Substitutions in a nanobody against an Enterobacter antitoxin domain

The target was an Enterobacter antitoxin Xre/MbcA/ParS toxin-binding domain-containing protein, possibly a single domain of it: TQPATGETYPKSDLFNKAQRVTNAAMLLFGGRKQDALNWLNMPVKGLGNVASVSLLTTEDGVQAVIDLIGQLEYGVFS

The starting binder was a nanobody (VHH): DVQLQASGGGSVQAGGSLRLSCVASQNIFNSHAVGWYRQVPGSQRERVALIMGGSIGYAGSVEGRFTISRDNAKNSIYLQMNNLKPEDSAVYYCRALDDRDYWGQGTQVTVSS

The two are predicted to dock like this:
Amino acid sequence: TQPATGETYPKSDLFNKAQRVTNAAMLLFGGRKQDALNWLNMPVKGLGNVASVSLLTTEDGVQAVIDLIGQLEYGVFS
Amino acid sequence: DVQLQASGGGSVQAGGSLRLSCVASQNIFNSHAVGWYRQVPGSQRERVALIMGGSIGYAGSVEGRFTISRDNAKNSIYLQMNNLKPEDSAVYYCRALDDRDYWGQGTQVTVSS
Repeated sequence: TQPATGETYPKSDLFNKAQRVTNAAMLLFGGRKQDALNWLNMPVKGLGNVASVSLLTTEDGVQAVIDLIGQLEYGVFS
Repeated sequence: DVQLQASGGGSVQAGGSLRLSCVASQNIFNSHAVGWYRQVPGSQRERVALIMGGSIGYAGSVEGRFTISRDNAKNSIYLQMNNLKPEDSAVYYCRALDDRDYWGQGTQVTVSS
């Protein structure tokens, strides 16, 4: 008999978006996840006074948070 | 207009210590992110230490050796740098980032071997 086809479906896009952003934010805090999560839940004026976590429902929102993390990591803005 | 004034740089032998200071002309060190960056000529500025929402993020290369602190009563932040290495040589800049992005003029740190 042939085995039934079992395919593992990918995690939801929202879960994947949250993981990407959390991993990026952890770099700001030496890999400490709780500090990164605390930061992601703070309102940020540069994001329109919302917490970063609230933007993770769209790819544009994810990119805005990742851009902010880059701005914090590198001081290129002169 | 807000001014950030960095000071405390200088020359020191490897293993030595320096303390950097940054004084603001107004109370801005309650901003979302405040701290220190450094730049070697030809490279982009990189984070050394940032205070972000009550937590602190250090670059891995300085963790355990550098300590950032803040004194809001004096409109100041500080960077205590211990066990300095030649690779720590750079211009150090203080920054306050919220809805506006403020930078100090920089202070040179030179560590000789």

The modelled site combined helical target residues, including L28, F29, W39 and L72, with loop residues such as R32, M42, V44 and K45. All three binder CDRs reached it, as did the framework, where Y37 lay against target L72 and R47 formed a salt bridge with target E73. Numbering is sequential along each chain and follows no antibody scheme.

All structures and binding effects here were computed predictions, and none was measured. Each design was compared with the parent sequence, meaning the best one up to that point.

1. Predicted binding by the G53Y variant trailed that of the parent sequence. In CDR2, glycine had only grazed target M42, whereas tyrosine rested against it and hydrogen-bonded to the backbone of target P43. These added contacts did not explain the decline, and glycine was kept.

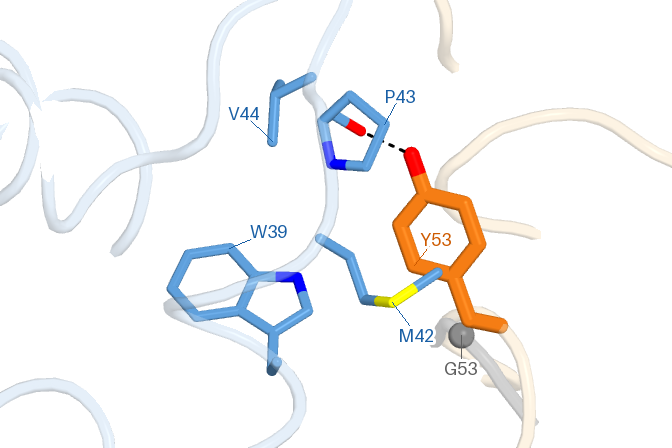
G53Y near target W39, M42, P43 and V44, with the old side chain gray, the new one orange and target residues blue. The close-ups each come from a single predicted structure, whose polar contacts are dashed; the text follows the consensus of the predictions, so the two can differ.

2. The binder carrying R95F was predicted to outperform the parent sequence. This CDR3 position traded a hydrogen bond to the backbone of target Q71 for nonpolar contact with target L72 and F77, a patch that presumably suited a ring better than a charge. Binder W103 also reached F77, and binder R45 gained a hydrogen bond to the backbone of target G75. R95F was carried forward.

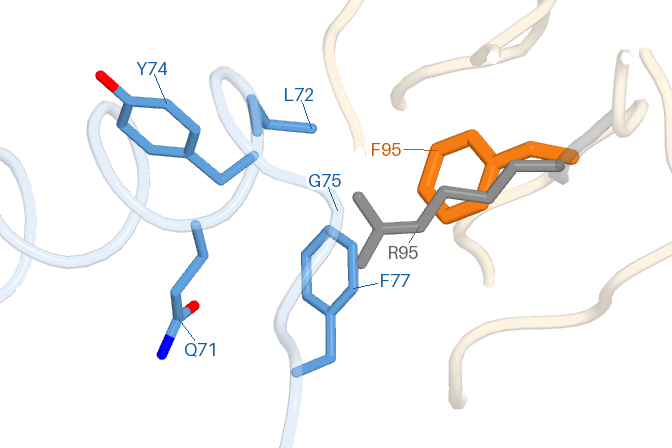
R95F with target Q71, L72, Y74, G75 and F77.

3. For F95N, the prediction was worse binding. The small, polar asparagine made no lasting contact where phenylalanine had covered target L72 and F77, consistent with a need for hydrophobic surface here. Binder H32 also lost its hold on target W39, and binder D98 its salt bridge to target K45. Phenylalanine stayed.

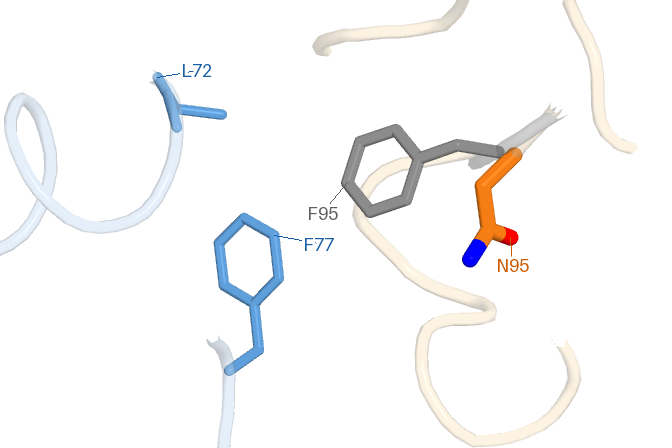
F95N beside target L72 and F77.

4. L50M+I56L was computed to be unfavorable for binding and was dropped. In CDR2, methionine failed to maintain the contact of L50 with target L72, while position 56 kept its backbone hydrogen bond to target R32. Binder S55 lost a hydrogen bond to target D35. Poorer nonpolar packing was a plausible cause, but neither substitution was tested alone.

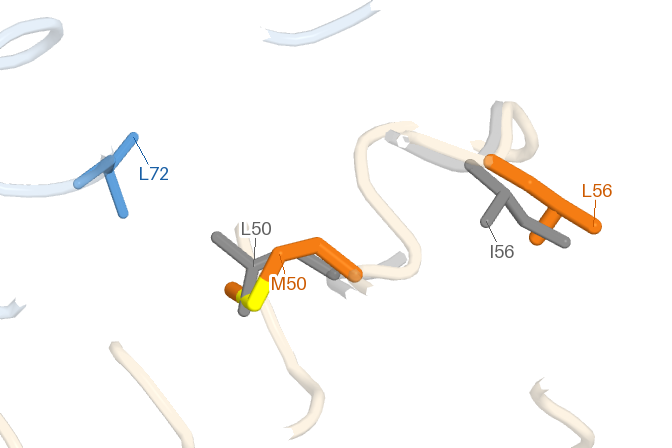
L50M+I56L with target L72.

5. Modelled binding by the S55Y variant fell below that of the parent sequence. Tyrosine still touched target F29 and D35 from CDR2, but exchanged serine's hydrogen bond to D35 for one to target N38. Binder H32 came away from target W39, suggesting that the large ring disturbed the neighboring fit. The substitution was discarded.

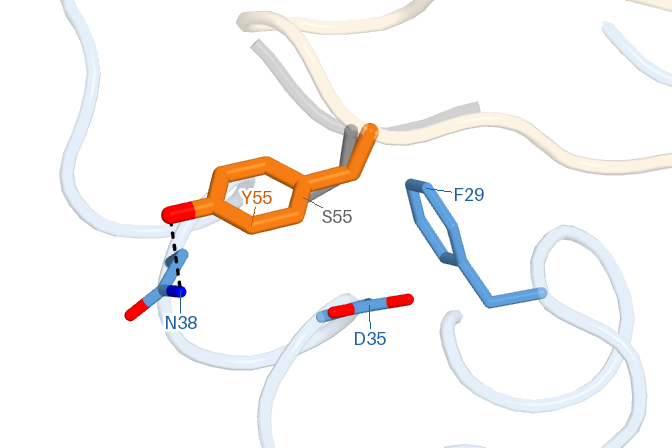
S55Y among target F29, D35 and N38.

6. With S55G+D101S, the binder was expected to bind better than the parent sequence. Glycine gave up the hydrogen bond to target D35 and only brushed it and target F29. In CDR3, serine touched target F77 as aspartate had, while binder R45 and W103 lost their links to target G75 and F77, respectively. Removing a charge beside F77 may have helped, but the contacts did not explain the gain, and neither substitution could be credited alone. Both were carried forward.

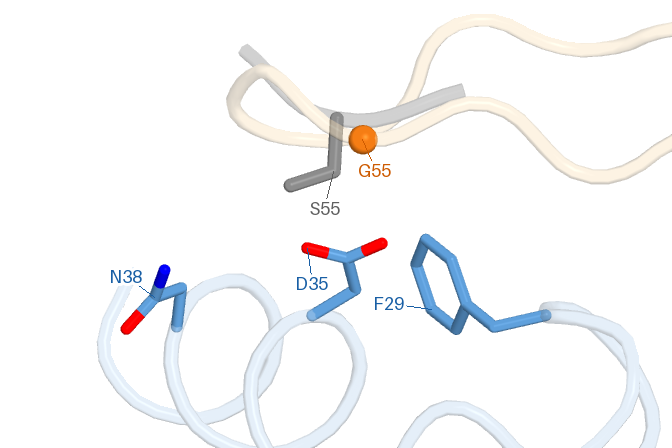
S55G with target F29, D35 and N38.

7. The forecast for H32D was better binding. In CDR1, histidine had hydrogen-bonded to target W39 and lain against W39, M42 and V44. Aspartate instead contacted target V44 and K45 and hydrogen-bonded to the backbone of K45 and G46. A short carboxylate readily accepts bonds from backbone amides, which probably outweighed the further losses of contact between binder M52 and target W39 and between binder F95 and target L72. This became the parent sequence.

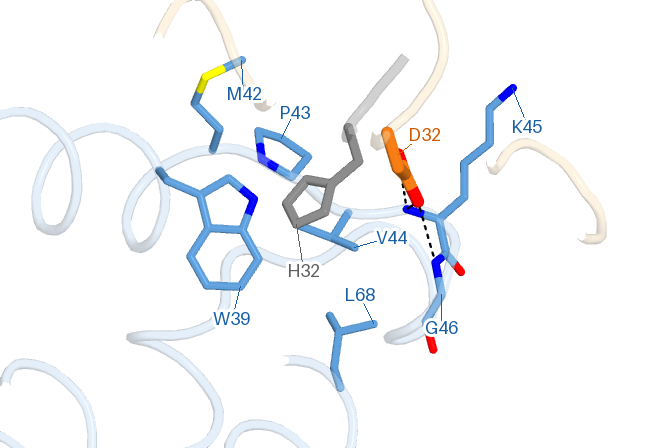
H32D with target W39, M42, P43, V44, K45, G46 and L68.

8. D32M+M52R was predicted to be strongly unfavorable for binding and was dropped. The complex could not be modelled reliably, so its contacts were unknown. The pair removed the aspartate that had bonded to the target K45–G46 backbone and put a charge where CDR2 methionine had met nonpolar target L28 and F29. Either could have been responsible.

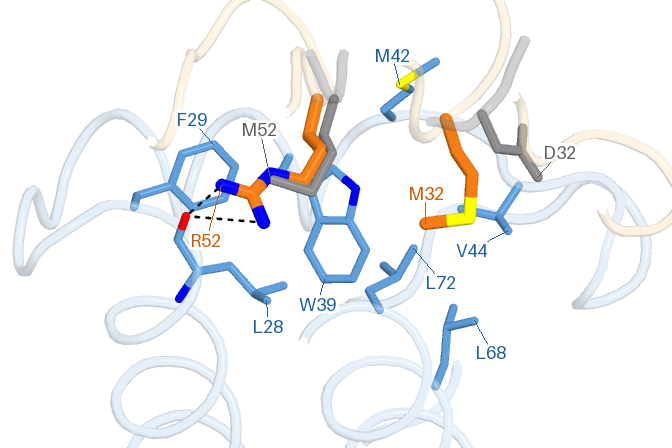
D32M+M52R with target L28, F29, W39, M42, V44, L68 and L72.

9. Computed binding by the N30D variant resembled that of the parent sequence. Neither side chain at this CDR1 position touched the target consistently, so the new charge apparently had no partner. Asparagine was retained.

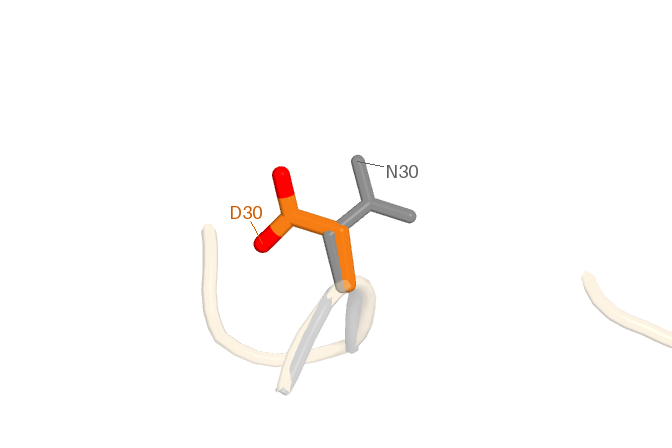
N30D, with no target residue close enough to be drawn.

10. The binder carrying G57D+D98L was predicted to bind far worse than the parent sequence. In CDR2, aspartate pressed against nonpolar target F29, which glycine had only skimmed along with L28. In CDR3, leucine forfeited the salt bridge to target K45. Binder R47 also lost hydrogen bonds to the backbone of target L27 and E73. Both substitutions were plausible causes, and both were discarded.

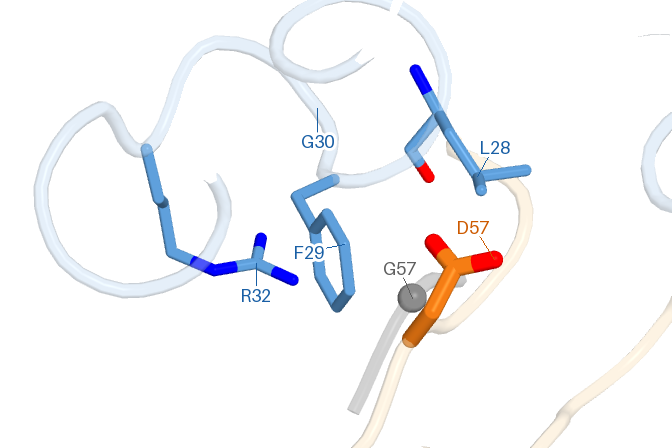
G57D near target L28, F29, G30 and R32.

11. For L97I, the model suggested essentially no change in binding. Both isomers lay against target F77 from CDR3, so the ring seemed indifferent to where the side chain branched. Leucine stayed.

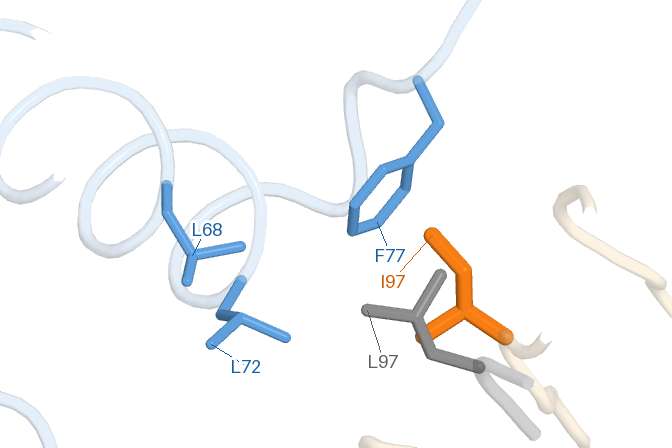
L97I with target L68, L72 and F77.

12. Y58F was computed to be neutral for binding. This CDR2 residue made only marginal contact with target L28, with or without its hydroxyl, which therefore seemed to contribute little. The parent sequence was unchanged.

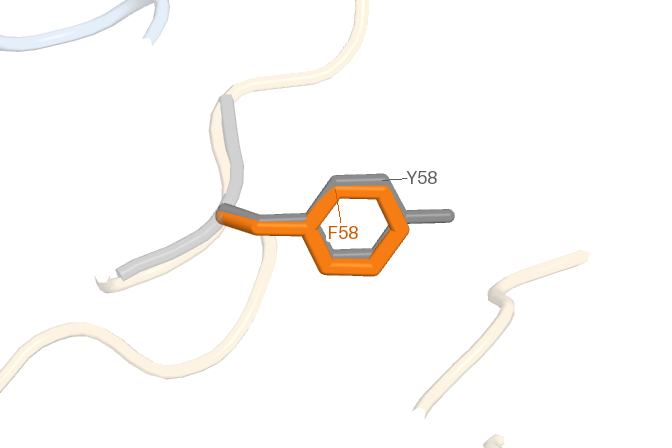
Y58F, with no target residue within drawing range.

13. Predicted binding by the G57F variant lagged far behind that of the parent sequence. The ring settled against target F29 and G30, where glycine had made little contact, but the framework lost ground. Binder Y37 no longer lay against target L72, binder Q44 left target Y74, and binder R47 lost its bond to the target L27 backbone. The bulk probably displaced the binder, and glycine was kept.

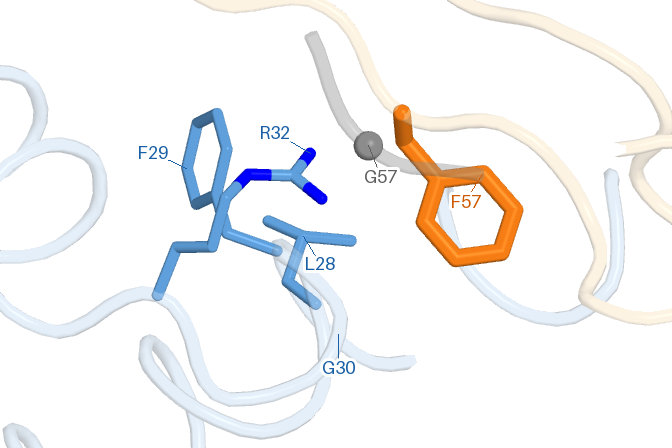
G57F beside target L28, F29, G30 and R32.

14. With G57N, the binder was expected to bind much worse than the parent sequence. Asparagine made fuller contact with target L28 and F29 than glycine and hydrogen-bonded to the L28 backbone, while binder R47 again lost its bond to target L27. Even a medium-sized side chain seemed too large for this gap. The design was set aside.

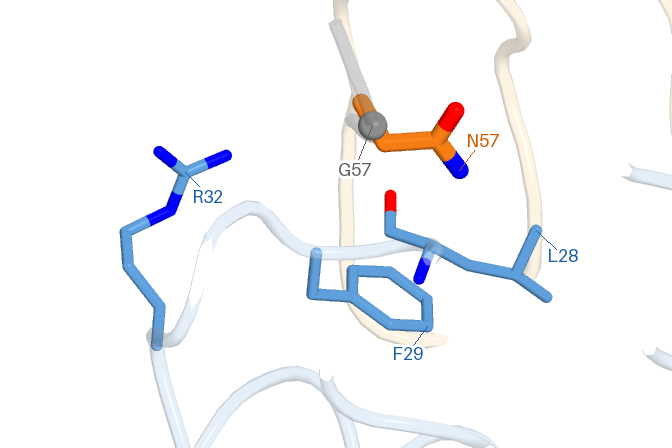
G57N with target L28, F29 and R32.

15. For G55V, the predicted binding was about the same. Valine touched target F29 and D35, where glycine had only grazed F29. The position apparently had room for a small side chain but gained nothing from it, so glycine remained.

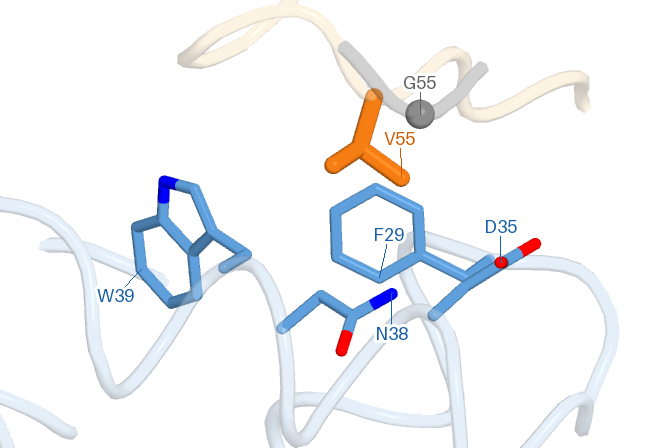
G55V with target F29, D35, N38 and W39.

16. G57A was modelled as neutral for binding and was not adopted. The methyl group nestled against target L28 and F29, and binder M52 gained contact with target W39 and L72. The bond from binder R47 to target L27 disappeared here too, so that loss alone was unlikely to explain the other position 57 results. Side-chain size fitted them better.

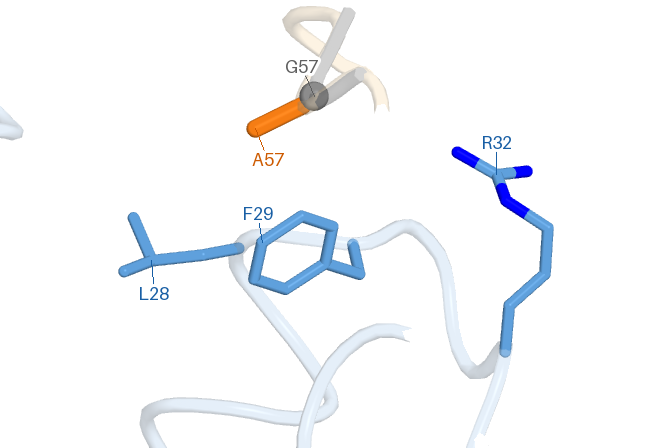
G57A next to target L28, F29 and R32.

17. Computed binding by the G53F variant was on a par with that of the parent sequence. Phenylalanine rested on target M42, whereas glycine had lightly touched M42 and W39. The earlier penalty for tyrosine may therefore have reflected its hydroxyl or the different parent sequence, more than ring size. Glycine was retained.

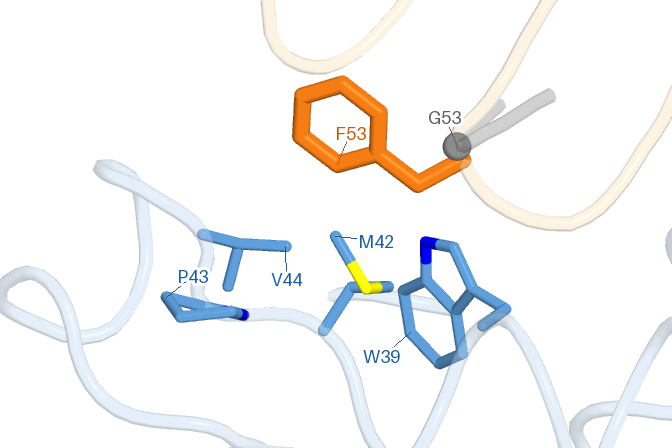
G53F with target W39, M42, P43 and V44.

18. The binder carrying F95L was predicted to bind better than the parent sequence. Leucine kept phenylalanine's contact with target F77, and the backbone of binder N30 gained a hydrogen bond to target K45. A smaller residue that was still hydrophobic may have let the binder seat more closely. F95L was carried forward.

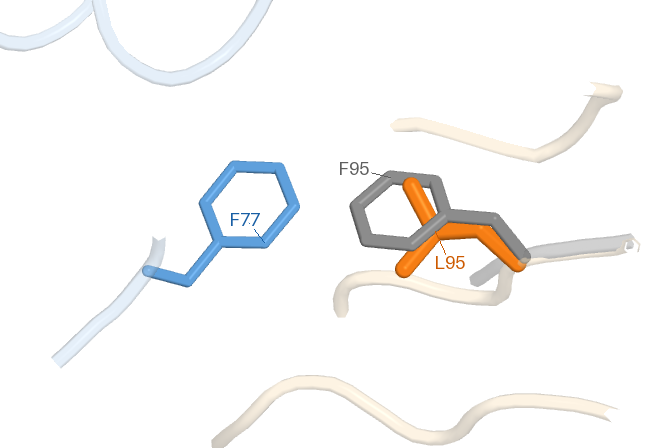
F95L beside target F77.

19. For D32Y, the prediction was far worse binding. Tyrosine lay against target W39, M42 and V44, much as histidine had, but lacked aspartate's hydrogen bonds to the target K45–G46 backbone. The bond from binder N30 to target K45 also vanished. Nonpolar contact apparently could not replace this polar anchor, and aspartate stayed.

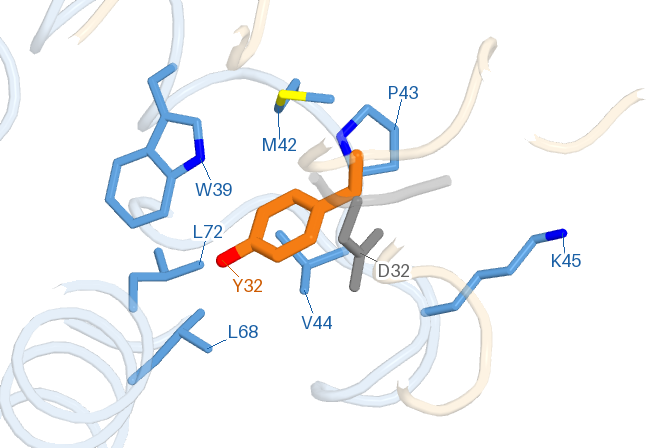
D32Y with target W39, M42, P43, V44, K45, L68 and L72.

Design 18 was the best overall. It carried H32D+S55G+R95L+D101S relative to the start and was predicted to bind far better, with a confidently modelled interface.

Final sequence: DVQLQASGGGSVQAGGSLRLSCVASQNIFNSDAVGWYRQVPGSQRERVALIMGGGIGYAGSVEGRFTISRDNAKNSIYLQMNNLKPEDSAVYYCLALDDRSYWGQGTQVTVSS

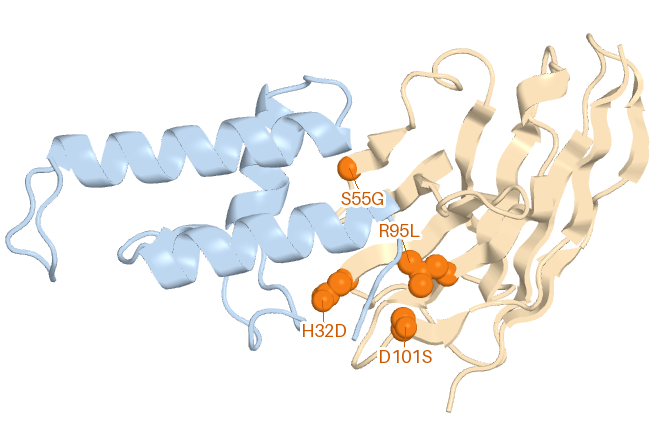
The whole final complex, with the target pale blue, the binder pale orange and side chains that differ from the start as orange spheres.

The predictions favored a polar anchor on the target's K45–G46 loop together with nonpolar cover for its F77. Binder position 32 did best as aspartate, bonding to the loop backbone, with N30 and D98 also engaging target K45. Binder position 95 favored a hydrophobic residue, leucine most of all, and was joined at target F77 by L97, S101 and W103. Binder L50 and M52 covered target L72 and L28/F29, respectively, and designs replacing them or D98 scored worse in predicted binding, though only paired substitutions were tried. The unaltered binder framework supplied Y37 against target L72, Y74 and G75, and salt bridges from R47 to target E73 and from E63 to target R32.

The predictions argued against anything larger than alanine at binder position 57, a ring at 32, arginine or asparagine at 95, and tyrosine at 53 or 55. Extra contacts from CDR2 brought no predicted gain, so small residues at 53, 55 and 57 were the safer choice.